Designing a minibinder against TsaE

This site on TsaE, a bacterial protein of tRNA threonylcarbamoyladenosine biosynthesis, mixes nonpolar and acidic chemistry. A binder has to cover loops rich in proline and methionine while accommodating nearby carboxylates, which are costly to strip of water.

Target sequence: MSLTLHLPDSDATVALGRALASILSRMDAPPALLLQGELGSGKTTLVRGFVESLPGAEAAEVSSPSFNICNLYPTSPGVAHFDLYRLEGMPPDDALFDSLEDPDTITVVEWIQFLPREMWPDQALFLEWTPSDTGRSLVLHAMGGAARDVVDALRPE

Starting binder, 65 residues: STSELLEEALAAMRRFNEEGLNDTELRRRIFDLYFAAKQGGDEEEIRRGLREVEREIEAKIRARQ

The predicted pose of the binder on its target:
Amino acid sequence: MSLTLHLPDSDATVALGRALASILSRMDAPPALLLQGELGSGKTTLVRGFVESLPGAEAAEVSSPSFNICNLYPTSPGVAHFDLYRLEGMPPDDALFDSLEDPDTITVVEWIQFLPREMWPDQALFLEWTPSDTGRSLVLHAMGGAARDVVDALRPE
Amino acid sequence: STSELLEEALAAMRRFNEEGLNDTELRRRIFDLYFAAKQGGDEEEIRRGLREVEREIEAKIRARQ
Repeated sequence: MSLTLHLPDSDATVALGRALASILSRMDAPPALLLQGELGSGKTTLVRGFVESLPGAEAAEVSSPSFNICNLYPTSPGVAHFDLYRLEGMPPDDALFDSLEDPDTITVVEWIQFLPREMWPDQALFLEWTPSDTGRSLVLHAMGGAARDVVDALRPE
Repeated sequence: STSELLEEALAAMRRFNEEGLNDTELRRRIFDLYFAAKQGGDEEEIRRGLREVEREIEAKIRARQ
């Protein structure tokens, strides 16, 4: 199940992050957010819009995490933000695995393509930026029932 | 070889996922074996671990009857 969105500018990317925050914060078991795109595609901009729209955001400063280290944002629900850009054969930090098992934490992973598909969580919304002549094209792929519910909530009427 | 061990770990994880197993520790062991192989770890030790994982997956599948 997938949904294609056109994001003409960074304000649209922030707005999508805000919409995802509204949807996921109301769910009992929200899916992980898995992000794939080139440098400068808007992944961290989406994460900023997402985190800043959750309760508790005033104490959060969103940026790309260091290598194999996550940023923890003290929102409600909490957010664990990982960036796998420089994984290069190294295992991700154990914190990634721990956050995926924590029901009170939403896991967000940038550069998910550096983890083999078999190792991805089974409940995930996979966001894939694709090239576009007029901005950013983003495909949302639902993996599991929770992610399908998110996609359904995002669809226009 | 390293390539064979990587593929065995991926196949184990695929089977774990396809069977819908709910065992956090087993999933983590498969994950750790994959990265041990990717980092050039001891092949005999990794192969032993993969055989143990395979047996546990089979046992879990049979126990769900």

All structures and binding changes described here are computational predictions, not experimental observations. The binder meets the target with helices 1 and 2. Each mutant is built on the best design so far and compared with it, and its swaps are dropped unless stated otherwise. Residues belong to the binder unless labelled as target or TsaE.

R28Y replaces a helix 2 arginine that forms a salt bridge with TsaE D94 and rests against TsaE F97. The binder with R28Y is predicted to underperform the starting design. It has no reliable modelled placement, but tyrosine cannot supply a positive charge, which is the likely cost.

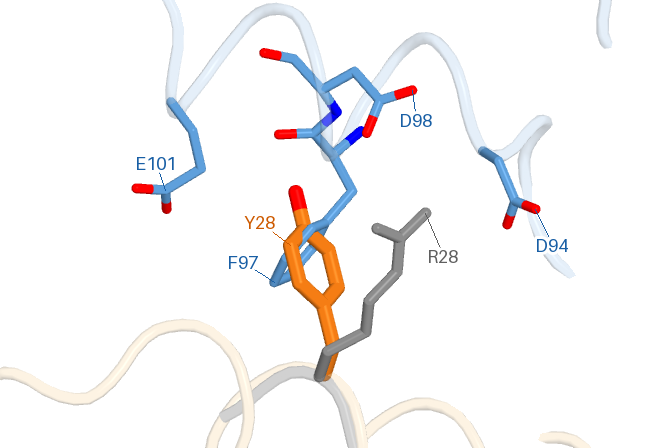
R28Y overlaid on the earlier pose near target D94 and F97, with the old side chain gray, the new one orange and target residues blue. Here and below, any dashes link polar atoms that lie close in one sampled model; the description keeps to bonds found in a majority of the models.

Q39R swaps a helix 2 glutamine lying against TsaE P91. The computed verdict on Q39R is reduced binding. The arginine's contacts are uncertain; a long, charged side chain may be ill suited to this uncharged stretch of loop.

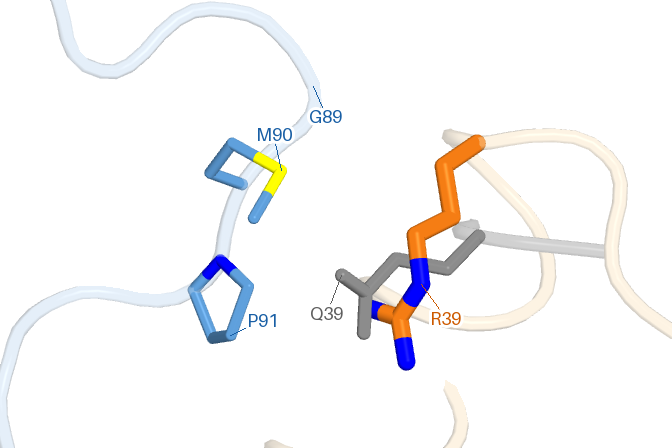
Q39R beside target G89, M90 and P91.

R27F/Q39F puts two phenylalanines on helix 2, where R27 hydrogen bonds to the backbone of TsaE M119 and W120, and Q39 touches TsaE P91. Here the takeaway is that predicted binding deteriorates. Phenylalanine cannot make those hydrogen bonds, although either swap could be responsible.

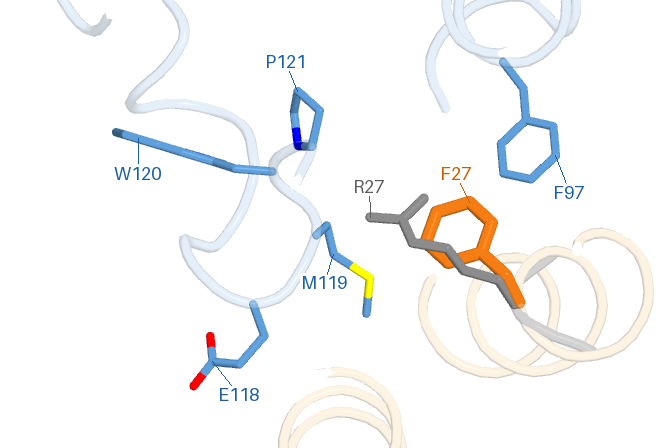
R27F overlaid on the earlier pose near target M119 and W120.

T24S/R27K shortens two helix 2 side chains: T24, which touches TsaE E101, and R27, with its bonds to the target backbone. As long as both swaps are included, the binder is expected to outbind the starting design, and the pair is carried forward. S24 now hydrogen bonds to TsaE E101, while K27 lies against TsaE F97. These contacts may outweigh the lost backbone bonds, but neither swap can be credited alone.

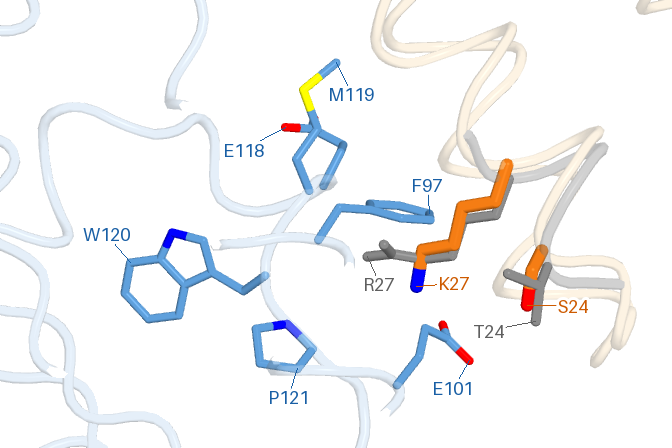
T24S/R27K with target F97, E101, M119 and W120.

N17L/S24T changes N17 on helix 1, which hydrogen bonds to the backbone of TsaE E118, and S24, the partner of TsaE E101. This variant is predicted to lose much of its affinity. Leucine has no polar group and threonine only touched the glutamate earlier, so both hydrogen bonds may be gone.

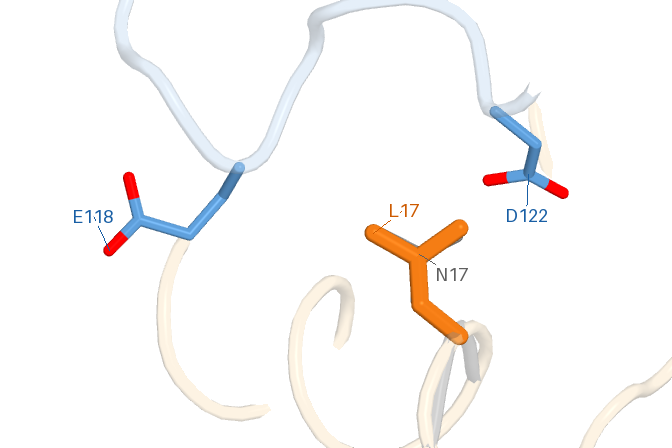
N17L overlaid on the earlier pose near target E118 and D122.

L10K/K38N alters L10 on helix 1, which sits against TsaE P116 and E118, and K38 on helix 2, which meets TsaE G89. The binder with this pair falls far below the best design so far in predicted binding. Lysine may cover the proline poorly, and asparagine may be too short to reach the glycine.

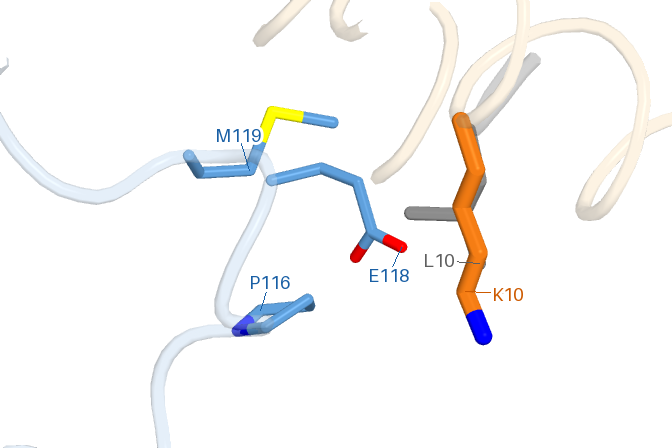
L10K beside target P116, E118 and M119.

S24L/Y34G removes the hydroxyl bonded to TsaE E101 and a helix 2 ring covering TsaE P116 and M119. The modelled verdict is sharply reduced binding. Besides the lost contacts, glycine's flexibility could destabilize the helix.

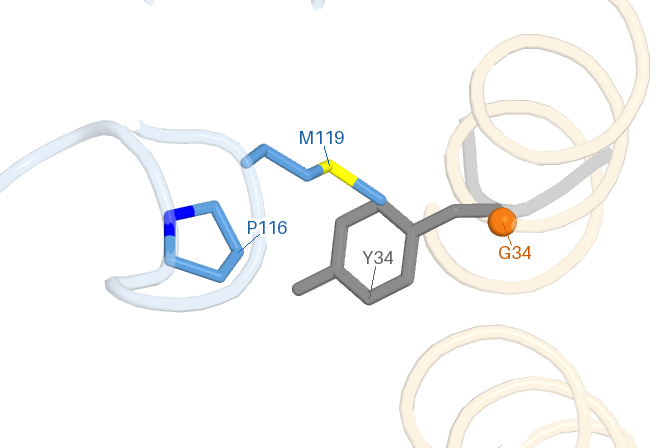
Y34G overlaid on the earlier pose near target P116 and M119.

F31L/Q39R changes F31 on helix 2, nestled among TsaE P92, L115 and M119, along with the glutamine beside TsaE P91. The takeaway is that predicted binding deteriorates greatly. Q39R is already unfavorable alone, so this does not show that position 31 needs a ring.

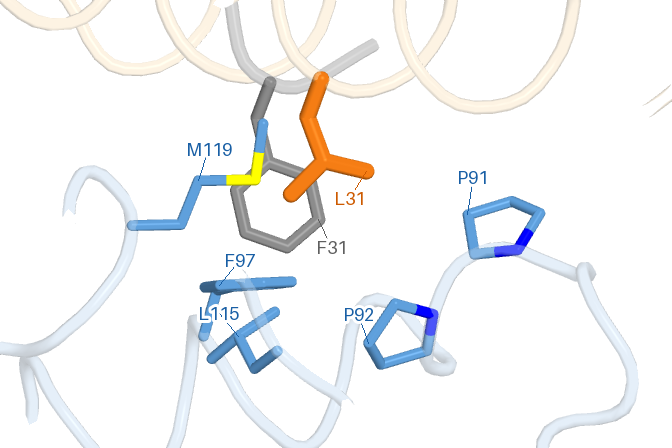
F31L among target P92, F97, L115 and M119.

Y34F takes only the hydroxyl from the ring over TsaE P116 and M119. With this swap included, the binder is expected to underperform the best design so far. The contacts do not explain why, since the tyrosine shows no hydrogen bond to the target.

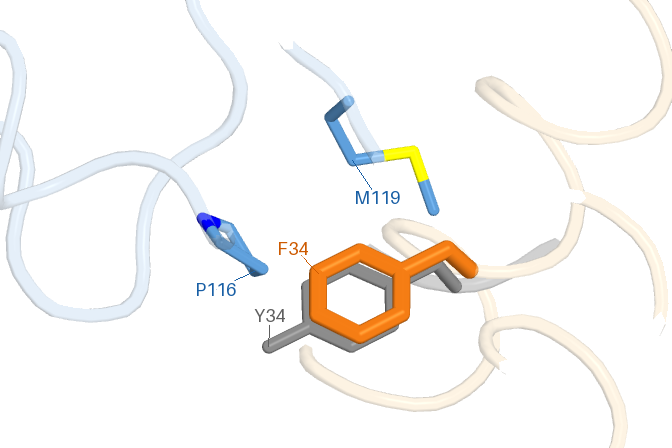
Y34F beside target P116 and M119.

F35M replaces a helix 2 ring that contacts TsaE M90, P91, P92 and L115. The F35M variant is predicted to lose a great deal of affinity. Methionine is also nonpolar, which suggests that this patch needs the broad, rigid face of a ring as well as hydrophobicity.

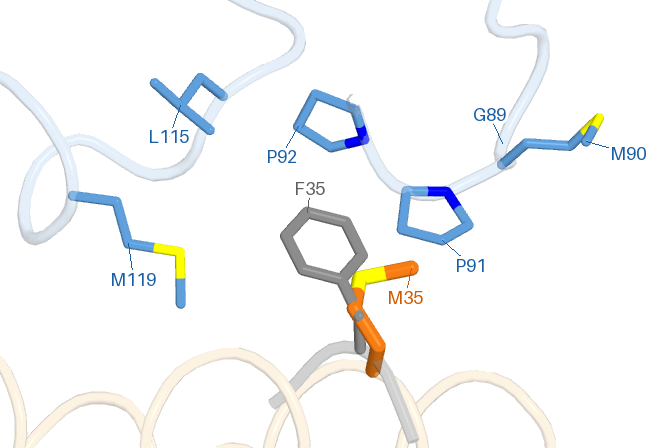
F35M among target M90, P91, P92 and L115.

K27L/Y34N swaps the lysine against TsaE F97 and the tyrosine over TsaE P116 and M119. The binder with both is computed to underperform the best design so far by a wide margin. Small, polar asparagine is probably a poor substitute for the ring, and leucine removes a positive charge near an acidic surface.

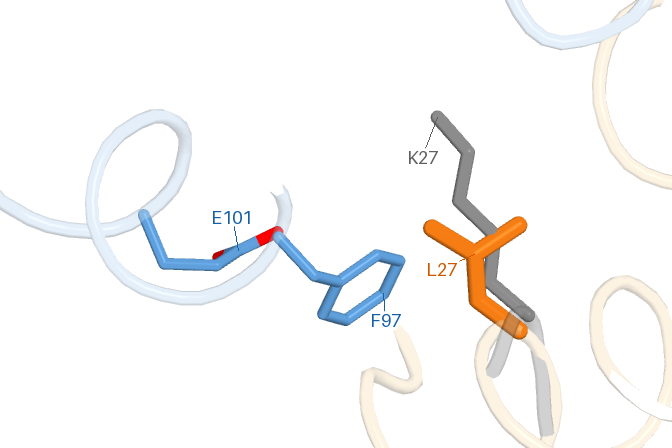
K27L overlaid on the earlier pose near target F97 and E101.

L10K/R28A changes the leucine on TsaE P116 and E118 and the arginine that engages TsaE D94 and F97. The predicted verdict is greatly reduced binding. Alanine cannot keep the salt bridge, and lysine brings charge to a nonpolar contact, so both may contribute.

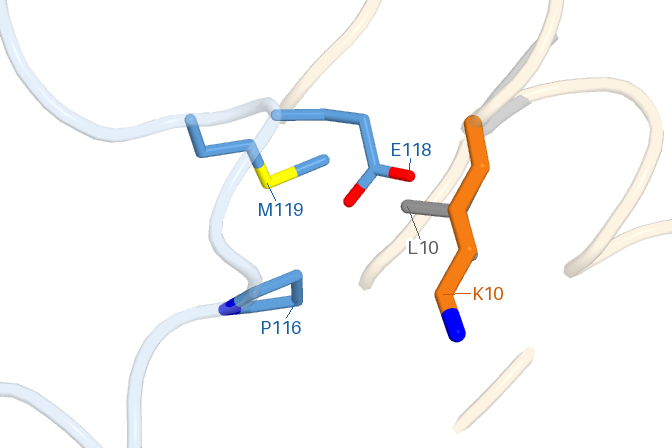
L10K overlaid on the earlier pose near target P116 and E118.

S24Y/K27Y places tyrosines where serine bonds to TsaE E101 and lysine touches TsaE F97. The takeaway for this pair is a steep decline in computed binding. Two bulky rings a helical turn apart may crowd this edge of the interface.

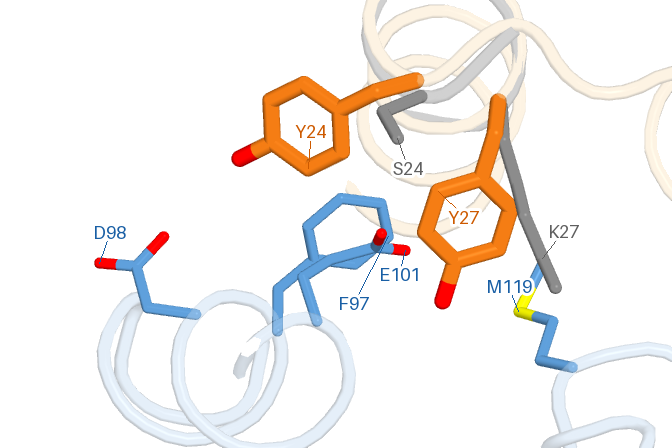
S24Y/K27Y overlaid on the earlier pose near target F97, D98 and E101.

I30Q/F35T makes two helix 2 positions polar: I30, which only grazes TsaE M119, and F35, which spans TsaE M90 to P92 and L115. As long as these swaps are present, the binder is expected to trail the best design so far badly. Losing the ring is a plausible cause, given F35M, though I30Q could also disturb the binder's own packing.

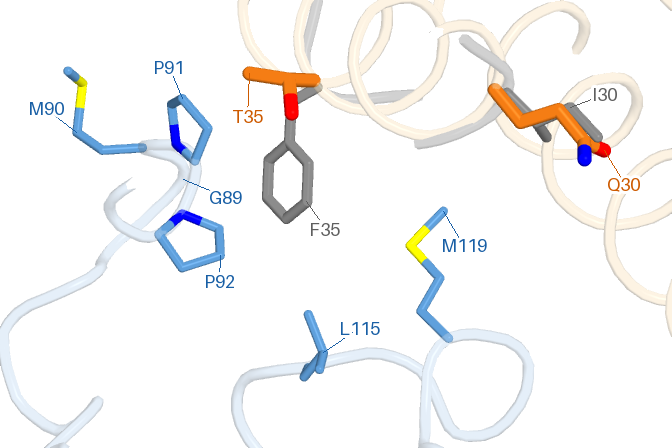
I30Q/F35T overlaid on the earlier pose near target M90, P92, L115 and M119.

N22K/F31V changes a loop asparagine with no lasting target contact and the ring among TsaE P92, L115 and M119. This variant is predicted to gain affinity, and both swaps are kept. K22 forms a salt bridge with TsaE D122, V31 sits against TsaE F97 and M119, and F35 now also reaches that methionine. The gain could come from the new charge pair, the repacking or both.

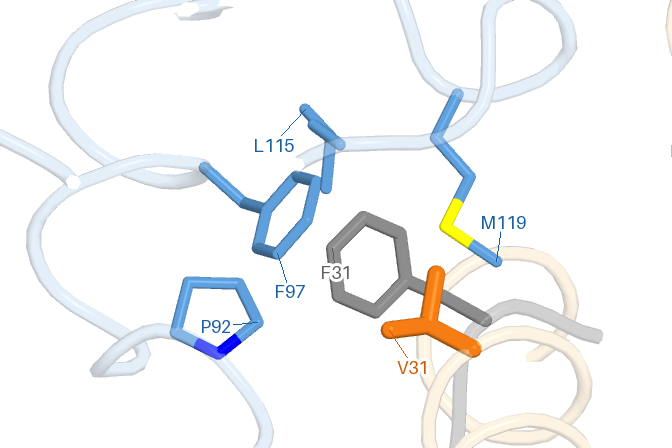
F31V among target P92, F97, L115 and M119.

L10V/Q39R shortens the leucine on TsaE P116 and E118 and replaces Q39, which by now only brushes TsaE G89 to P91. The binder with this pair is predicted to fall far short of the best design so far. Valine has less reach and favors helices less than leucine, but its effect cannot be separated from that of Q39R.

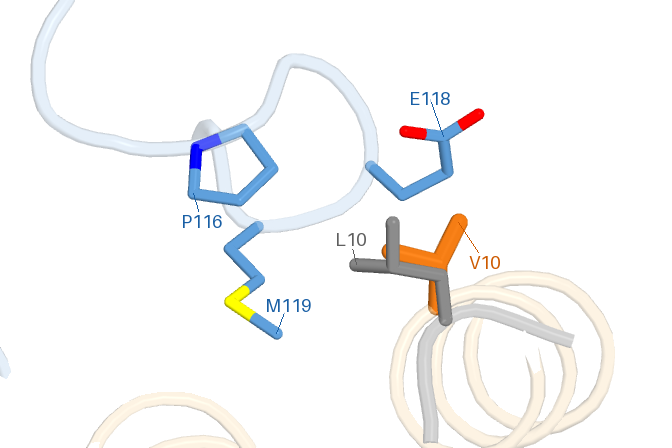
L10V beside target P116, E118 and M119.

R28K/F35L swaps the arginine on TsaE D94 and F97 and the ring that now spans TsaE G89 to P92, L115 and M119. The computed verdict is much weaker binding. Charge and nonpolar character are both preserved, so shape and reach probably matter at one or both positions.

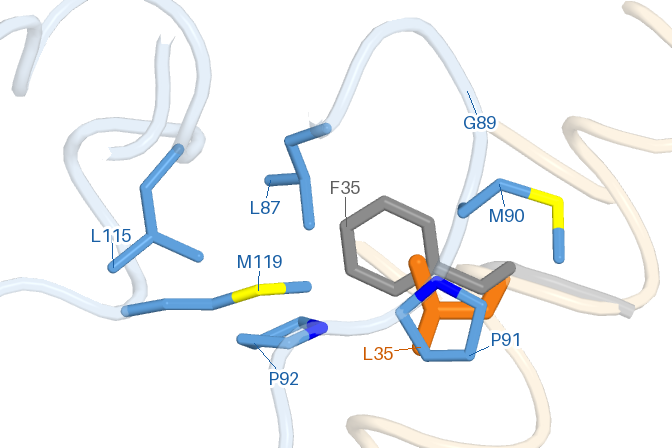
F35L overlaid on the earlier pose near target G89 to P92, L115 and M119.

K27I/Y34W changes K27, now only skimming TsaE M119, and the tyrosine over TsaE P116 and M119. The takeaway is that predicted binding deteriorates severely. Tryptophan may be too large for the tyrosine's place, and losing the lysine's charge may add to the cost.

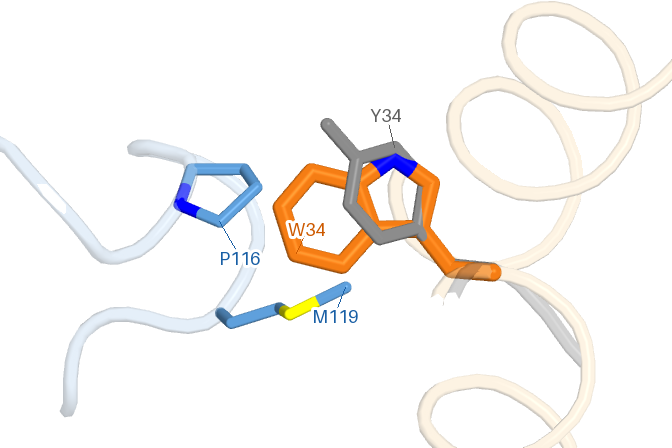
Y34W overlaid on the earlier pose near target P116 and M119.

D32R reverses the charge of a helix 2 residue that has no persistent target contact. With D32R included, the binder is expected to outbind the best design so far, and the swap is kept. R32 makes only glancing contact with TsaE D94, while R28 gains a salt bridge to TsaE E101. The benefit is probably electrostatic, since a negative charge near the target's acidic helix becomes a positive one.

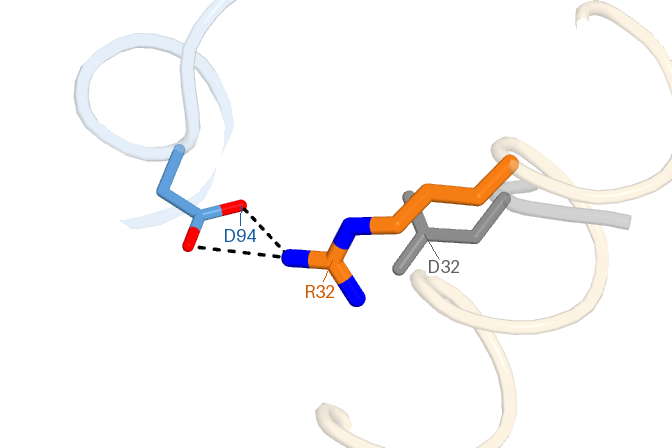
D32R near target D94.

The best design overall is N22K/T24S/R27K/F31V/D32R. Its predicted binding is far better than that of the start, and its interface is modelled with confidence.

Final sequence: STSELLEEALAAMRRFNEEGLKDSELKRRIVRLYFAAKQGGDEEEIRRGLREVEREIEAKIRARQ

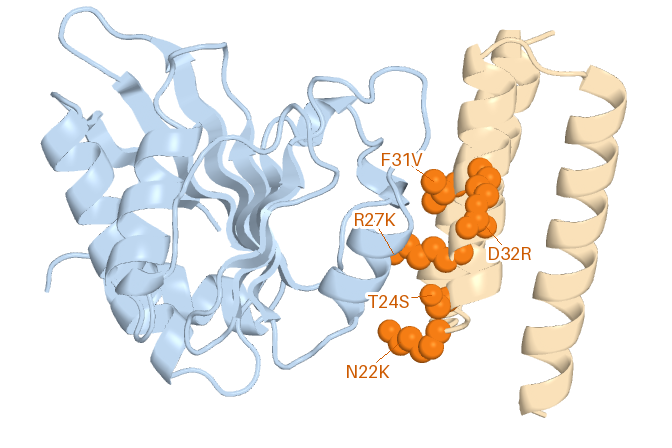
The final complex, with the target pale blue, the binder pale orange and side chains that differ from the start as orange spheres.

The predictions favor a closely fitted nonpolar center. Position 35 prefers phenylalanine against TsaE G89 to P92, L115 and M119, and position 34 prefers tyrosine over TsaE P116 and M119; single swaps support both. Position 31 can be as small as valine, at least alongside K22. On helix 1, L10 and M13 provide nonpolar cover around TsaE P116, E118 and M119, while R14 and N17 hold that glutamate by its side chain and backbone, respectively.

Around this center, the predictions favor positive charges and hydrogen bond donors facing the target's acids: K22 toward TsaE D122, a small S24 toward TsaE E101, and R32 near TsaE D94. R28 lies on TsaE F97 and, in the final design, pairs with TsaE D98 and E101.

They disfavor replacing F35, Y34 or R28, even with similar residues, and placing arginine at position 39, so added positive charge does not help everywhere. Mutants that replace L10 or N17, or put large nonpolar or aromatic side chains at 24 or 27, also fare poorly, though these changes appear only in pairs. None of the disfavored mutants has a dependable modelled pose, so the reasons for avoiding them remain chemical inferences.